The target is a hydrolase of the haloacid dehalogenase (HAD) family from the Terrabacteria group, possibly a single domain of the protein. The site lies where a helix, two strands and several loops meet near both ends of the chain, and it mixes hydrophobic and charged side chains.

Target sequence: MILVSFDIDGTLEVGDPPGPVTFAMVHRARELGYVIGSASDRTRRDQQQLWDKNNITVDFVSHKHHLHEIRAKFDCERYHHIGDTIVDELYAKRAGFEFTLVDHLPAMGAPGWIL

The binder is an antibody Fv, with its heavy and light chains each numbered sequentially.

Starting design: VH: EVQLQQSGAELVKPGASVKLSCTASGFTDTIFAIHWVKQRPEQGLEWIGRILPSLGKTKYDPKFQGKATITADTSSNTAYLQLSSLTSEDTAVYYCARDFSLSYWGQGTTLTVSS VL: DIVLTQSQKFMSTSVGDRVSVTCKASQNVRNLFAWYQQKPGQSPKALIYSATYRHSGVPDRFTGSGSGTDFTLTISNVQSEDLAEYFCQQSASGPVTFGGGTKLEIK

Structure prediction before any mutation:
């Protein structure tokens, strides 16, 4: 099992500011059978409303500083966080997550990329 | 067109070992899981385990620990299921499946263990 | 292990009908849940992933619903080619497990 956590603002295409992670990539993750959700500075309610408004079912909504709780909740071989800041990277690494900065977001299907 | 092609039917004696193969073609993703599933008429579908070839990581149902060994050869896009110390209980159809959600299935390999 | 129970092993229906196959999980599996069709003499075919998402090429008459512990596969406007066994599957916790199957017969 692979888990993918998305930041929202600066990361998702519907974030404020918008980021380079498209809903095509989110749907790809779901199609591949990953556990998916968000970890953001937005409230859990705002994150859930964003997913609901876009008709996307996710397995969790959380905060960046609570990624360790997500790791404990799901039994996976890999845990990956995608975000736009050093703060995302800091919390991801502390929680034992792999991290991708959106400035270096690989193309879908790139060799070795999870999406 | 994507395909999982499995090796041919096997007729083997009790106590022997067998190695079944599953070769993928047409897939473009490089991060994936290959699962093995056993089917008997009265026992339904039983998950044996999976391999993540990119990481070399395996996971097994405890019922198949010591019975089954799952390996992969990334250069040939082939996964293997080795079954040891065969008994009549190992007589079944064995499927490989790809992706974490088991989205694509091979045609199955019939294994018959008979004196 | 998470046990998936399909309470009806056999169901009989007619072309054009609407039928629902149910599956109950012994624990919360969230949306890490799938449906498969197996026609006689064939391998399983994926129908639904993530509880409600239809796989590419699967007809619109197949609909997945539910989350958590109670899941339903609904087949509207049943066709003769829908003669098959239908299995549920979870991947949320422990080993992957399957339901016992529901055989759909067409009158």
């Amino acid at each position: 099992m692979i888990l993918v956590s998305f930041d929202i603002d600066g990361t998702l295409e519907v974030g404020d500011p918008p980021g380079p992670v498209t809903f095509a990539m989110v749907h790809r993750a779901r199609e591949l059978g990953y556990v998916i959700g968000s970890a953001s500075d937005r409230t859990r309610r705002d994150q859930q409303q964003l997913w609901d408004k876009n008709n996307i079912t996710v397995d969790f909504v959380s905060h960046k500083h609570h990624l360790h709780e997500i790791r404990a909740k799901f039994d996976c071989e890999r845990y990956h966080h995608i975000g736009d800041t050093i703060v995302d990277e800091l919390y991801a690494k502390r929680a034992g997550f792999e991290f991708t900065l959106v400035d270096h977001l690989p193309a879908m299907g790139a060799p070795g990329w999870i999406l | 067109e994507v395909q999982l092609q499995q090796s041919g039917a096997e007729l083997v004696k009790p106590g022997a070992s067998v190695k079944l193969s599953c070769t993928a073609s047409g897939f473009t993703d490089t991060i994936f899981a290959i699962h093995w599933v056993k089917q008997r008429p009265e026992q339904g579908l039983e998950w044996i385990g999976r391999i993540l070839p990119s990481l070399g990581k395996t996971k097994y149902d405890p019922k198949f620990q010591g019975k089954a060994t799952i390996t992969a050869d990334t250069s040939s896009n082939t996964a293997y299921l080795q079954l040891s110390s065969l008994t009549s209980e190992d007589t079944a159809v064995y499927y490989c499946a790809r992706d974490f959600s088991l989205s694509y299935w091979g045609q199955g390999t019939t294994l018959t263990v008979s004196s | 292990d998470i046990v998936l129970t399909q309470s009806q092993k056999f169901m009989s229906t007619s072309v054009g009908d609407r039928v629902s196959v149910t599956c109950k999980a012994s624990q919360n599996v969230r949306n890490l849940f799938a449906w498969y069709q197996q026609k006689p003499g064939q391998s399983p075919k994926a129908l639904i992933y993530s509880a409600t998402y239809r796989h590419s090429g699967v007809p619109d008459r197949f609909t997945g619903s539910g989350s958590g512990t109670d899941f339903t596969l609904t087949i509207s406007n049943v066709q003769s080619e829908d003669l098959a066994e239908y299995f549920c599957q979870q991947s949320a916790s422990g080993p992957v497990t399957f339901g016992g199957g529901t055989k759909l017969e067409i009158k």

All structures and binding effects here are predicted by computation, not measured at the bench. Each step mutates the working design, the best so far, and is compared with it.

## Step 1: Heavy 52 and light 31

Heavy Leu52→Met with light Asn31→Asp is expected to reduce affinity greatly. Originally, the leucine rests against target Glu77 and the asparagine against target Thr57. The variant has no reliable pose, so its contacts are unknown. Aspartate may be unwelcome near target Asp59, but either mutation could be responsible.

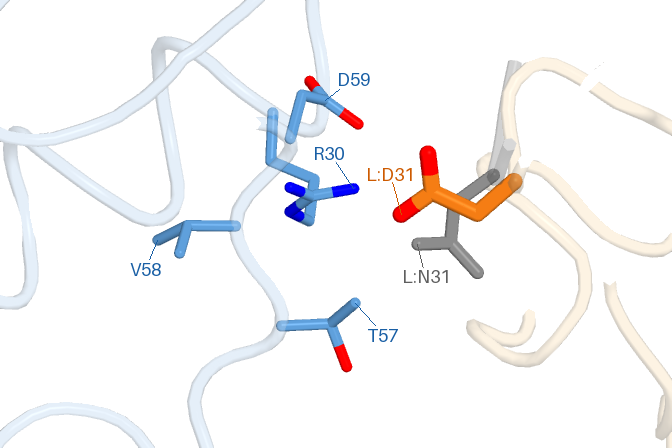
Light Asn31→Asp overlaid on the earlier pose near target Arg30, Thr57 and Asp59, with the old side chain gray, the new one orange and target residues blue. Each close-up shows one of several predicted models, with close polar atoms joined by dashes; the description keeps to bonds found in a majority of the models.

## Step 2: Heavy 50 and light 32

With heavy Arg50→Gly and light Leu32→Phe, computed binding falls sharply. Glycine cannot replace the arginine's salt bridge to target Glu77, while phenylalanine adds bulk where leucine meets target Val35. Both are plausible costs, but no dependable pose emerges.

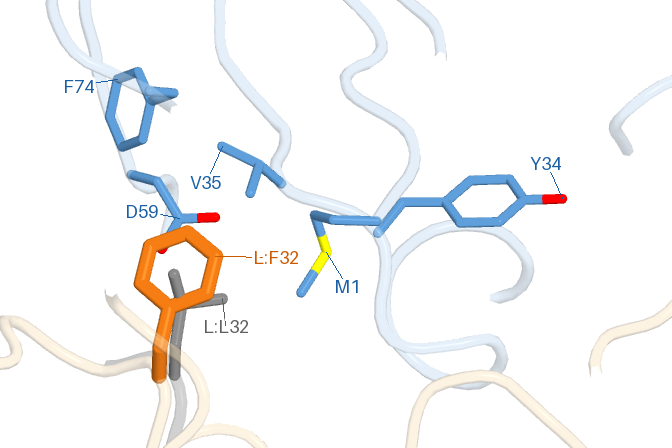
Light Leu32→Phe overlaid on the earlier pose near target Met1, Val35 and Phe74.

## Step 3: Heavy 30

Heavy Thr30→Pro is expected to reduce affinity. Threonine, in CDR-H1, hydrogen-bonds to the backbone of target Gly112. Proline has no hydrogen-bond donor and only grazes target Gly112 and Trp113. A new salt bridge from heavy Asp29 to target Arg28 apparently cannot compensate.

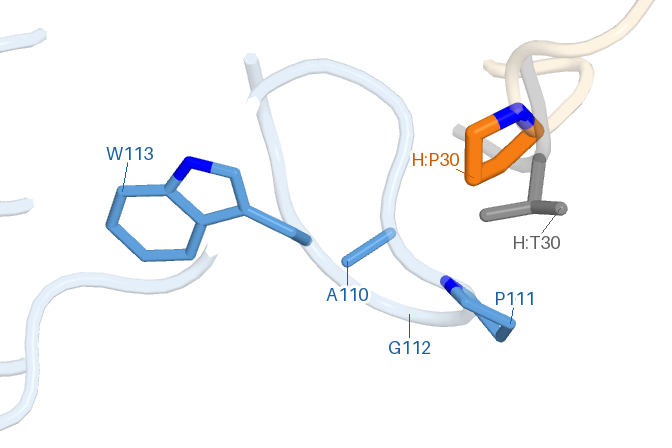
Heavy Thr30→Pro beside target Pro111, Gly112 and Trp113.

## Step 4: Heavy 101

Computed binding drops steeply with heavy Ser101→Tyr. This CDR-H3 serine hydrogen-bonds to the backbone of target Glu31. The variant cannot be placed with confidence, suggesting that a large ring does not fit so close to the helix.

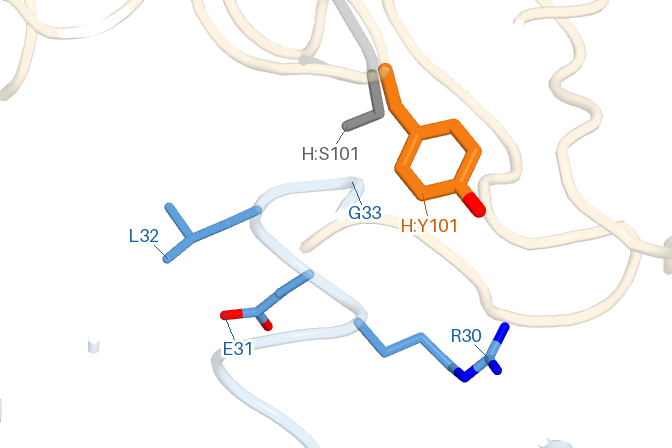
Heavy Ser101→Tyr overlaid on the earlier pose near target Glu31, Leu32 and Gly33.

## Step 5: Light 91

Light Ser91→Phe makes computed binding go down. The CDR-L3 serine only brushes target Met1, whereas phenylalanine packs against it. The contacts do not explain the loss, which shows that extra hydrophobic contact need not help.

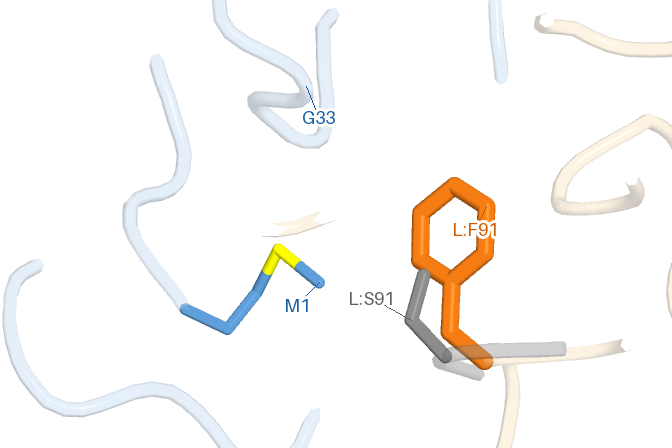
Light Ser91→Phe beside target Met1 and Gly33.

## Step 6: Heavy 31 and 32

Heavy Ile31→Val with heavy Phe32→Leu is expected to enhance affinity. The two positions trade roles. Isoleucine lay against target Gly112 and Ile114, while valine makes no lasting contact. Phenylalanine had no stable contact, while leucine nestles against target Tyr34 and Ile114.

Nearby, heavy Asp29 gains a salt bridge to target Arg28, and heavy Thr30 packs against target Gly112. Light Arg30 is no longer close to the like-charged target Lys73, though the light chain loses some packing. CDR-H1 seems to seat better, but neither mutation can be credited alone. Both enter the working design.

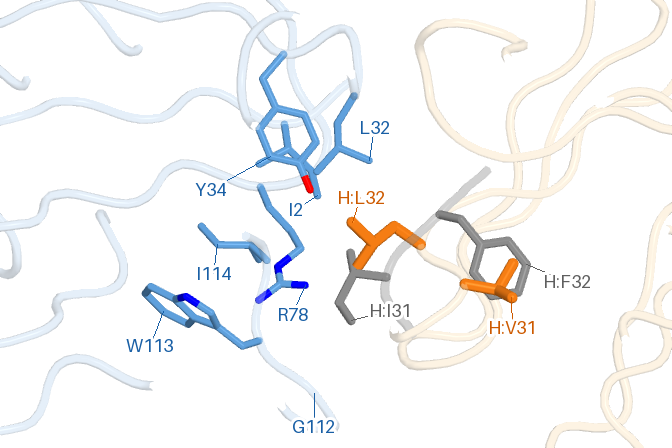
Heavy Ile31→Val and Phe32→Leu near target Tyr34, Gly112 and Ile114.

## Step 7: Heavy 29 and 100

Heavy Asp29→Glu plus heavy Phe100→Leu sends computed binding far down. The aspartate pairs with target Arg28. The phenylalanine lies among target Met1, Ile2, Gly33 and Tyr34, and its backbone hydrogen-bonds to that of target Leu32. Leucine may underfill this patch, or glutamate may overreach; the pose is too uncertain to tell.

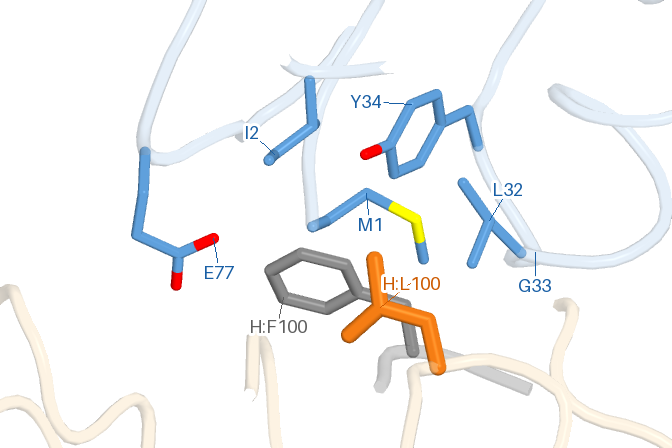
Heavy Phe100→Leu near target Met1, Ile2, Gly33 and Tyr34.

## Step 8: Light 31 and 50

Light Asn31→His and light Ser50→Asp together are expected to reduce affinity severely. Both original residues skim target Arg30, and the asparagine also skims target Thr57 and Asp59. Aspartate might seem a good partner for the arginine, yet no credible complex forms. The faint original contacts leave the cause unclear.

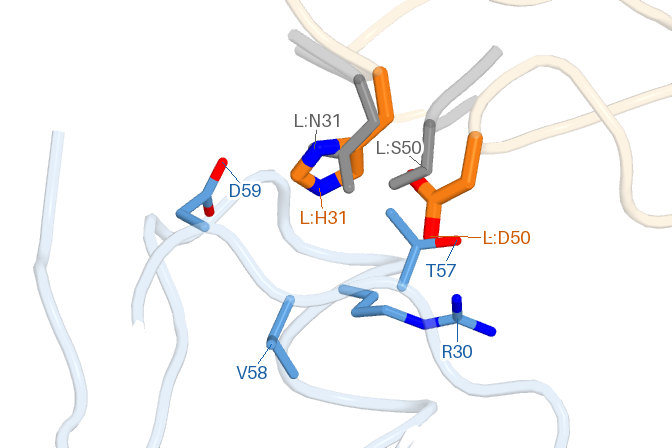
Light Asn31→His and Ser50→Asp near target Arg30, Thr57 and Asp59.

## Step 9: Heavy 30 and light 53

Combining heavy Thr30→Asn with light Tyr53→Arg lowers computed binding drastically. Threonine holds target Gly112, while tyrosine lies against target His27 and Arg30 and hydrogen-bonds to the backbone of target Asn55. The new pose is unreliable. Repulsion between the two arginines is one possible cause, and a disturbed bond to Gly112 is another.

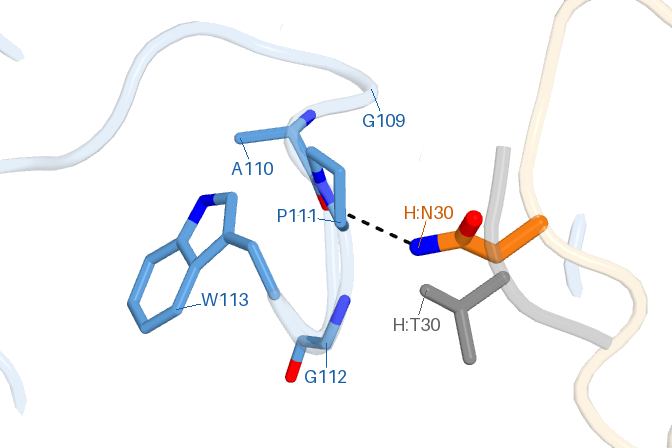
Heavy Thr30→Asn near target Gly109, Gly112 and Trp113.

## Step 10: Heavy 30

Heavy Thr30→Pro, now alongside the step 6 mutations, is expected to reduce affinity greatly. Proline rests on target Gly109, giving up threonine's hydrogen bond and packing at target Gly112. Added packing elsewhere, including heavy Leu32 against target Leu32, does not appear to replace that anchor.

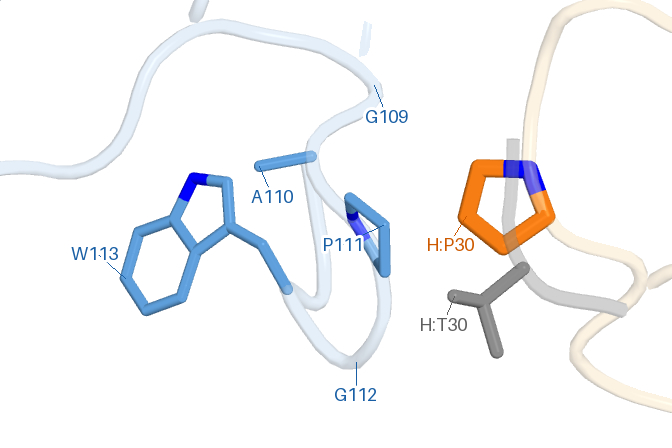
Heavy Thr30→Pro beside target Gly109, Pro111 and Gly112.

## Step 11: Light 31

With light Asn31→Gly, computed binding goes down. Asparagine's slight contacts with target Arg30, Thr57 and Asp59 vanish, and neighboring light Arg30 stops packing against target Phe74. The asparagine may help hold CDR-L1 in shape, which flexible glycine would do poorly.

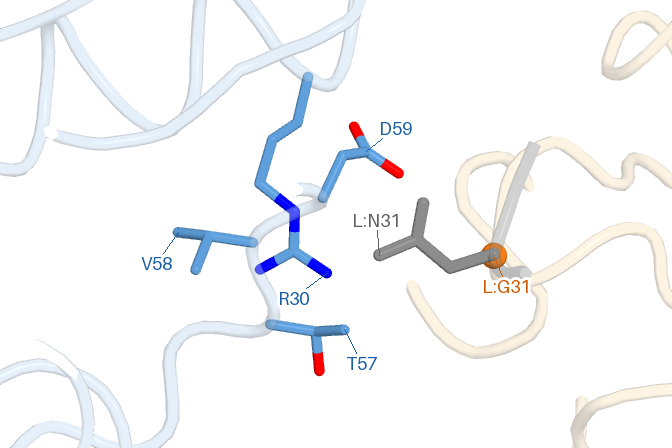
Light Asn31→Gly near target Arg30, Thr57 and Asp59.

## Step 12: Heavy 99 and light 30

Heavy Asp99→Tyr with light Arg30→Lys is expected to reduce affinity markedly. The aspartate sits against target Leu32, and the arginine forms a salt bridge with target Asp59 while lying on target Phe74. Tyrosine could crowd CDR-H3, and lysine keeps the charge but lacks arginine's flat guanidinium group. With no trustworthy pose, both explanations remain open.

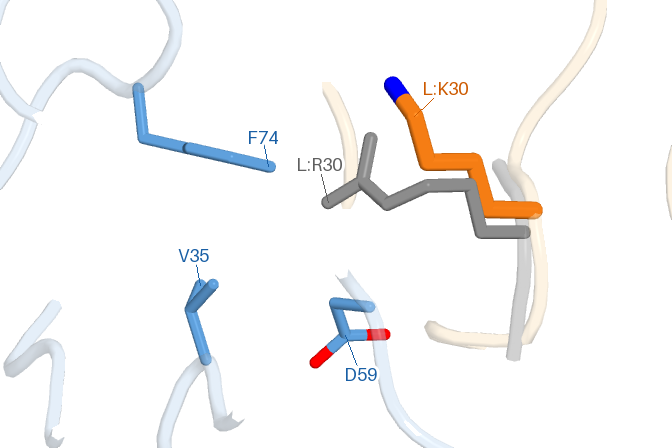
Light Arg30→Lys near target Val35, Asp59 and Phe74.

## Step 13: Heavy 100

Computed binding plunges with heavy Phe100→Trp. Tryptophan is also aromatic, but the variant finds no convincing pose. Phenylalanine's seat among target Met1, Ile2, Gly33 and Tyr34 probably demands a close match in shape, which neither tryptophan nor, perhaps, the earlier leucine provides.

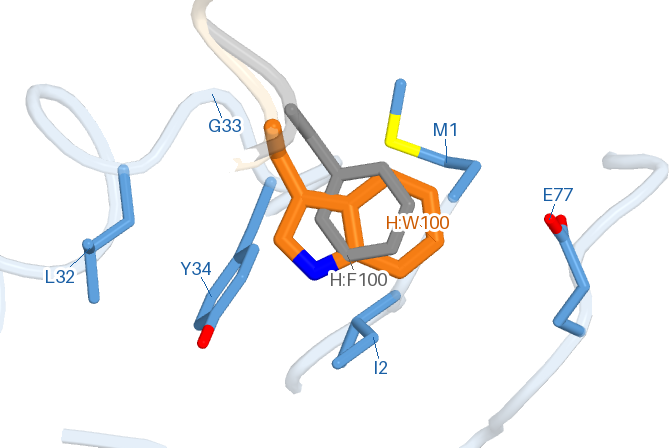
Heavy Phe100→Trp overlaid on the earlier pose near target Met1, Ile2, Gly33 and Tyr34.

## Step 14: Heavy 33

Heavy Ala33→Ser is expected to enhance affinity. Neither residue keeps contact with the target, but adjacent heavy Leu32 exchanges target Tyr34 for Ile2, and heavy Asp29 leaves target Gly109. The benefit is probably indirect, perhaps through a small adjustment of CDR-H1. Serine joins the working design.

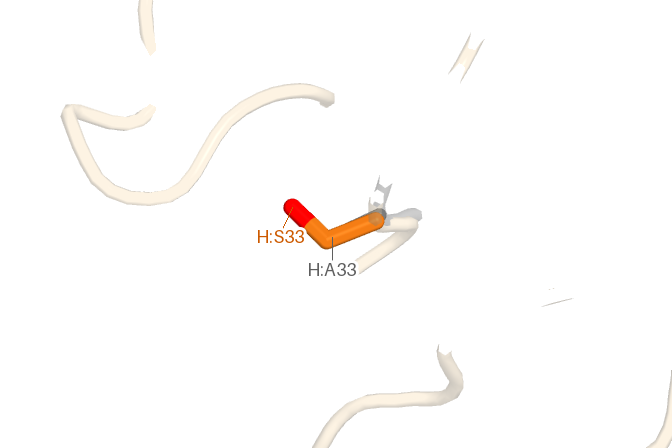
Heavy Ala33→Ser, with no target residue close enough to draw.

## Step 15: Heavy 30

In this new background, heavy Thr30→Pro sends computed binding sharply down. Proline again swaps the hold on target Gly112 for packing against Gly109. Heavy Leu32 also loses target Ile2, heavy Leu55 loses target Arg78, and heavy Lys57 loses its hydrogen bond to the backbone of target Glu77. The disturbance seems to spread into CDR-H2.

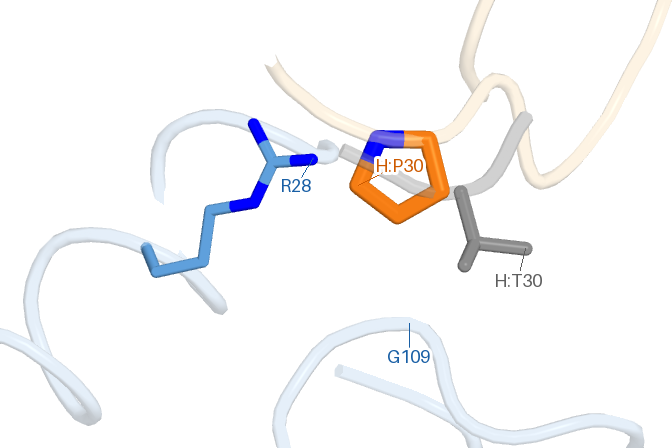
Heavy Thr30→Pro near target Arg28 and Gly109, with the old binder overlaid on the new pose.

## Step 16: Heavy 59 and 101

Heavy Lys59→Leu with heavy Ser101→Lys is expected to reduce affinity by a wide margin. Leucine cannot make the original lysine's salt bridges to target Asp75 and Glu77. The serine bonds to the target backbone at Glu31 and Leu32, where a long side chain may be as awkward as tyrosine. No firm pose results, and the two effects cannot be separated.

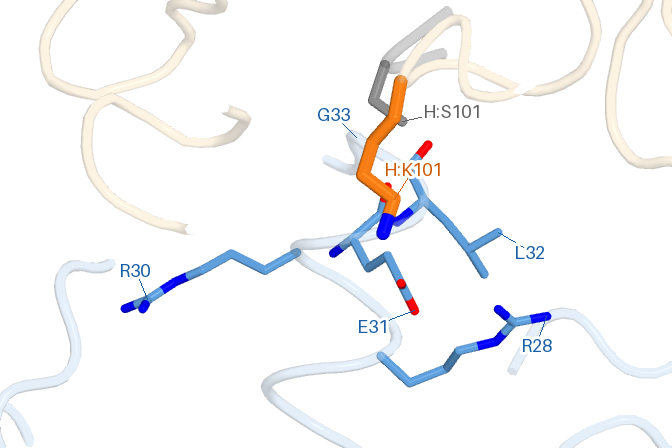
Heavy Ser101→Lys overlaid on the earlier pose near target Arg28, Glu31 and Leu32.

## Step 17: Heavy 53

Heavy Pro53→Leu lowers computed binding. Neither side chain holds a target contact, yet heavy Thr30 shifts from target Gly112 to Arg28 and Gly109, and heavy Leu32 moves from target Ile2 to Leu32. This CDR-H2 proline may brace the neighboring CDR-H1.

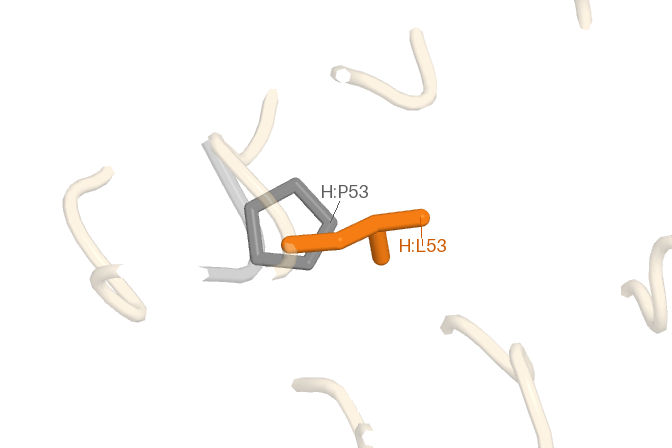
Heavy Pro53→Leu with the old binder overlaid on the new pose and no target residue close enough to draw.

## The resulting design

The best design is that of step 14, carrying heavy Ile31→Val, Phe32→Leu and Ala33→Ser. Its modelled interface is confident, and its computed binding is far above that of the starting design.

Final design: VH: EVQLQQSGAELVKPGASVKLSCTASGFTDTVLSIHWVKQRPEQGLEWIGRILPSLGKTKYDPKFQGKATITADTSSNTAYLQLSSLTSEDTAVYYCARDFSLSYWGQGTTLTVSS VL: DIVLTQSQKFMSTSVGDRVSVTCKASQNVRNLFAWYQQKPGQSPKALIYSATYRHSGVPDRFTGSGSGTDFTLTISNVQSEDLAEYFCQQSASGPVTFGGGTKLEIK

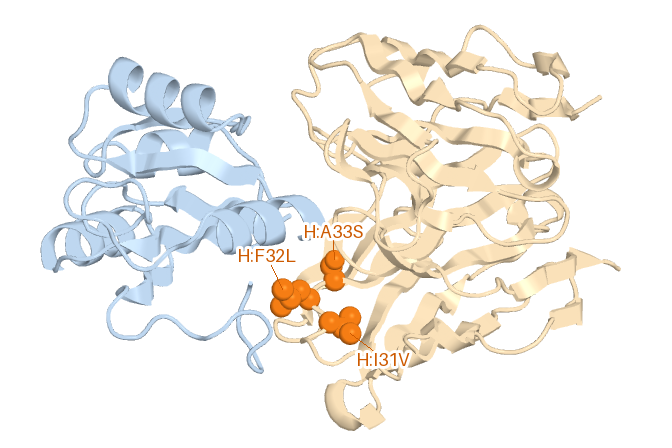
The final complex, with the target pale blue, the binder pale orange and side chains that differ from the start as orange spheres.

## What this target wants

The predictions favor a hydrophobic center, with phenylalanine at heavy 100 against target Met1, Ile2, Gly33 and Tyr34, and leucine at heavy 32 against target Ile2 and Ile114. Small hydroxyl side chains at heavy 30 and 101 suit the exposed backbone of target Gly112 and Glu31. Behind these contacts, the favored supports are valine at heavy 31, serine at heavy 33, proline at heavy 53 and asparagine at light 31.

Around the rim, the best model matches charges: heavy Arg50 and Lys59 meet target Glu77, heavy Lys59 also meets target Asp75, heavy Asp29 meets target Arg28, and light Arg30 meets target Asp59. Light Tyr49 and Tyr53 cover the helix around target Arg30. Where tested, these rim residues changed only in paired mutations, so their individual worth is less certain.

The predictions argue against proline at heavy 30, larger side chains at heavy 100, heavy 101 or light 91, glycine at light 31, and leucine at heavy 53. They favor fine adjustment of CDR-H1 that leaves its bond to target Gly112 intact.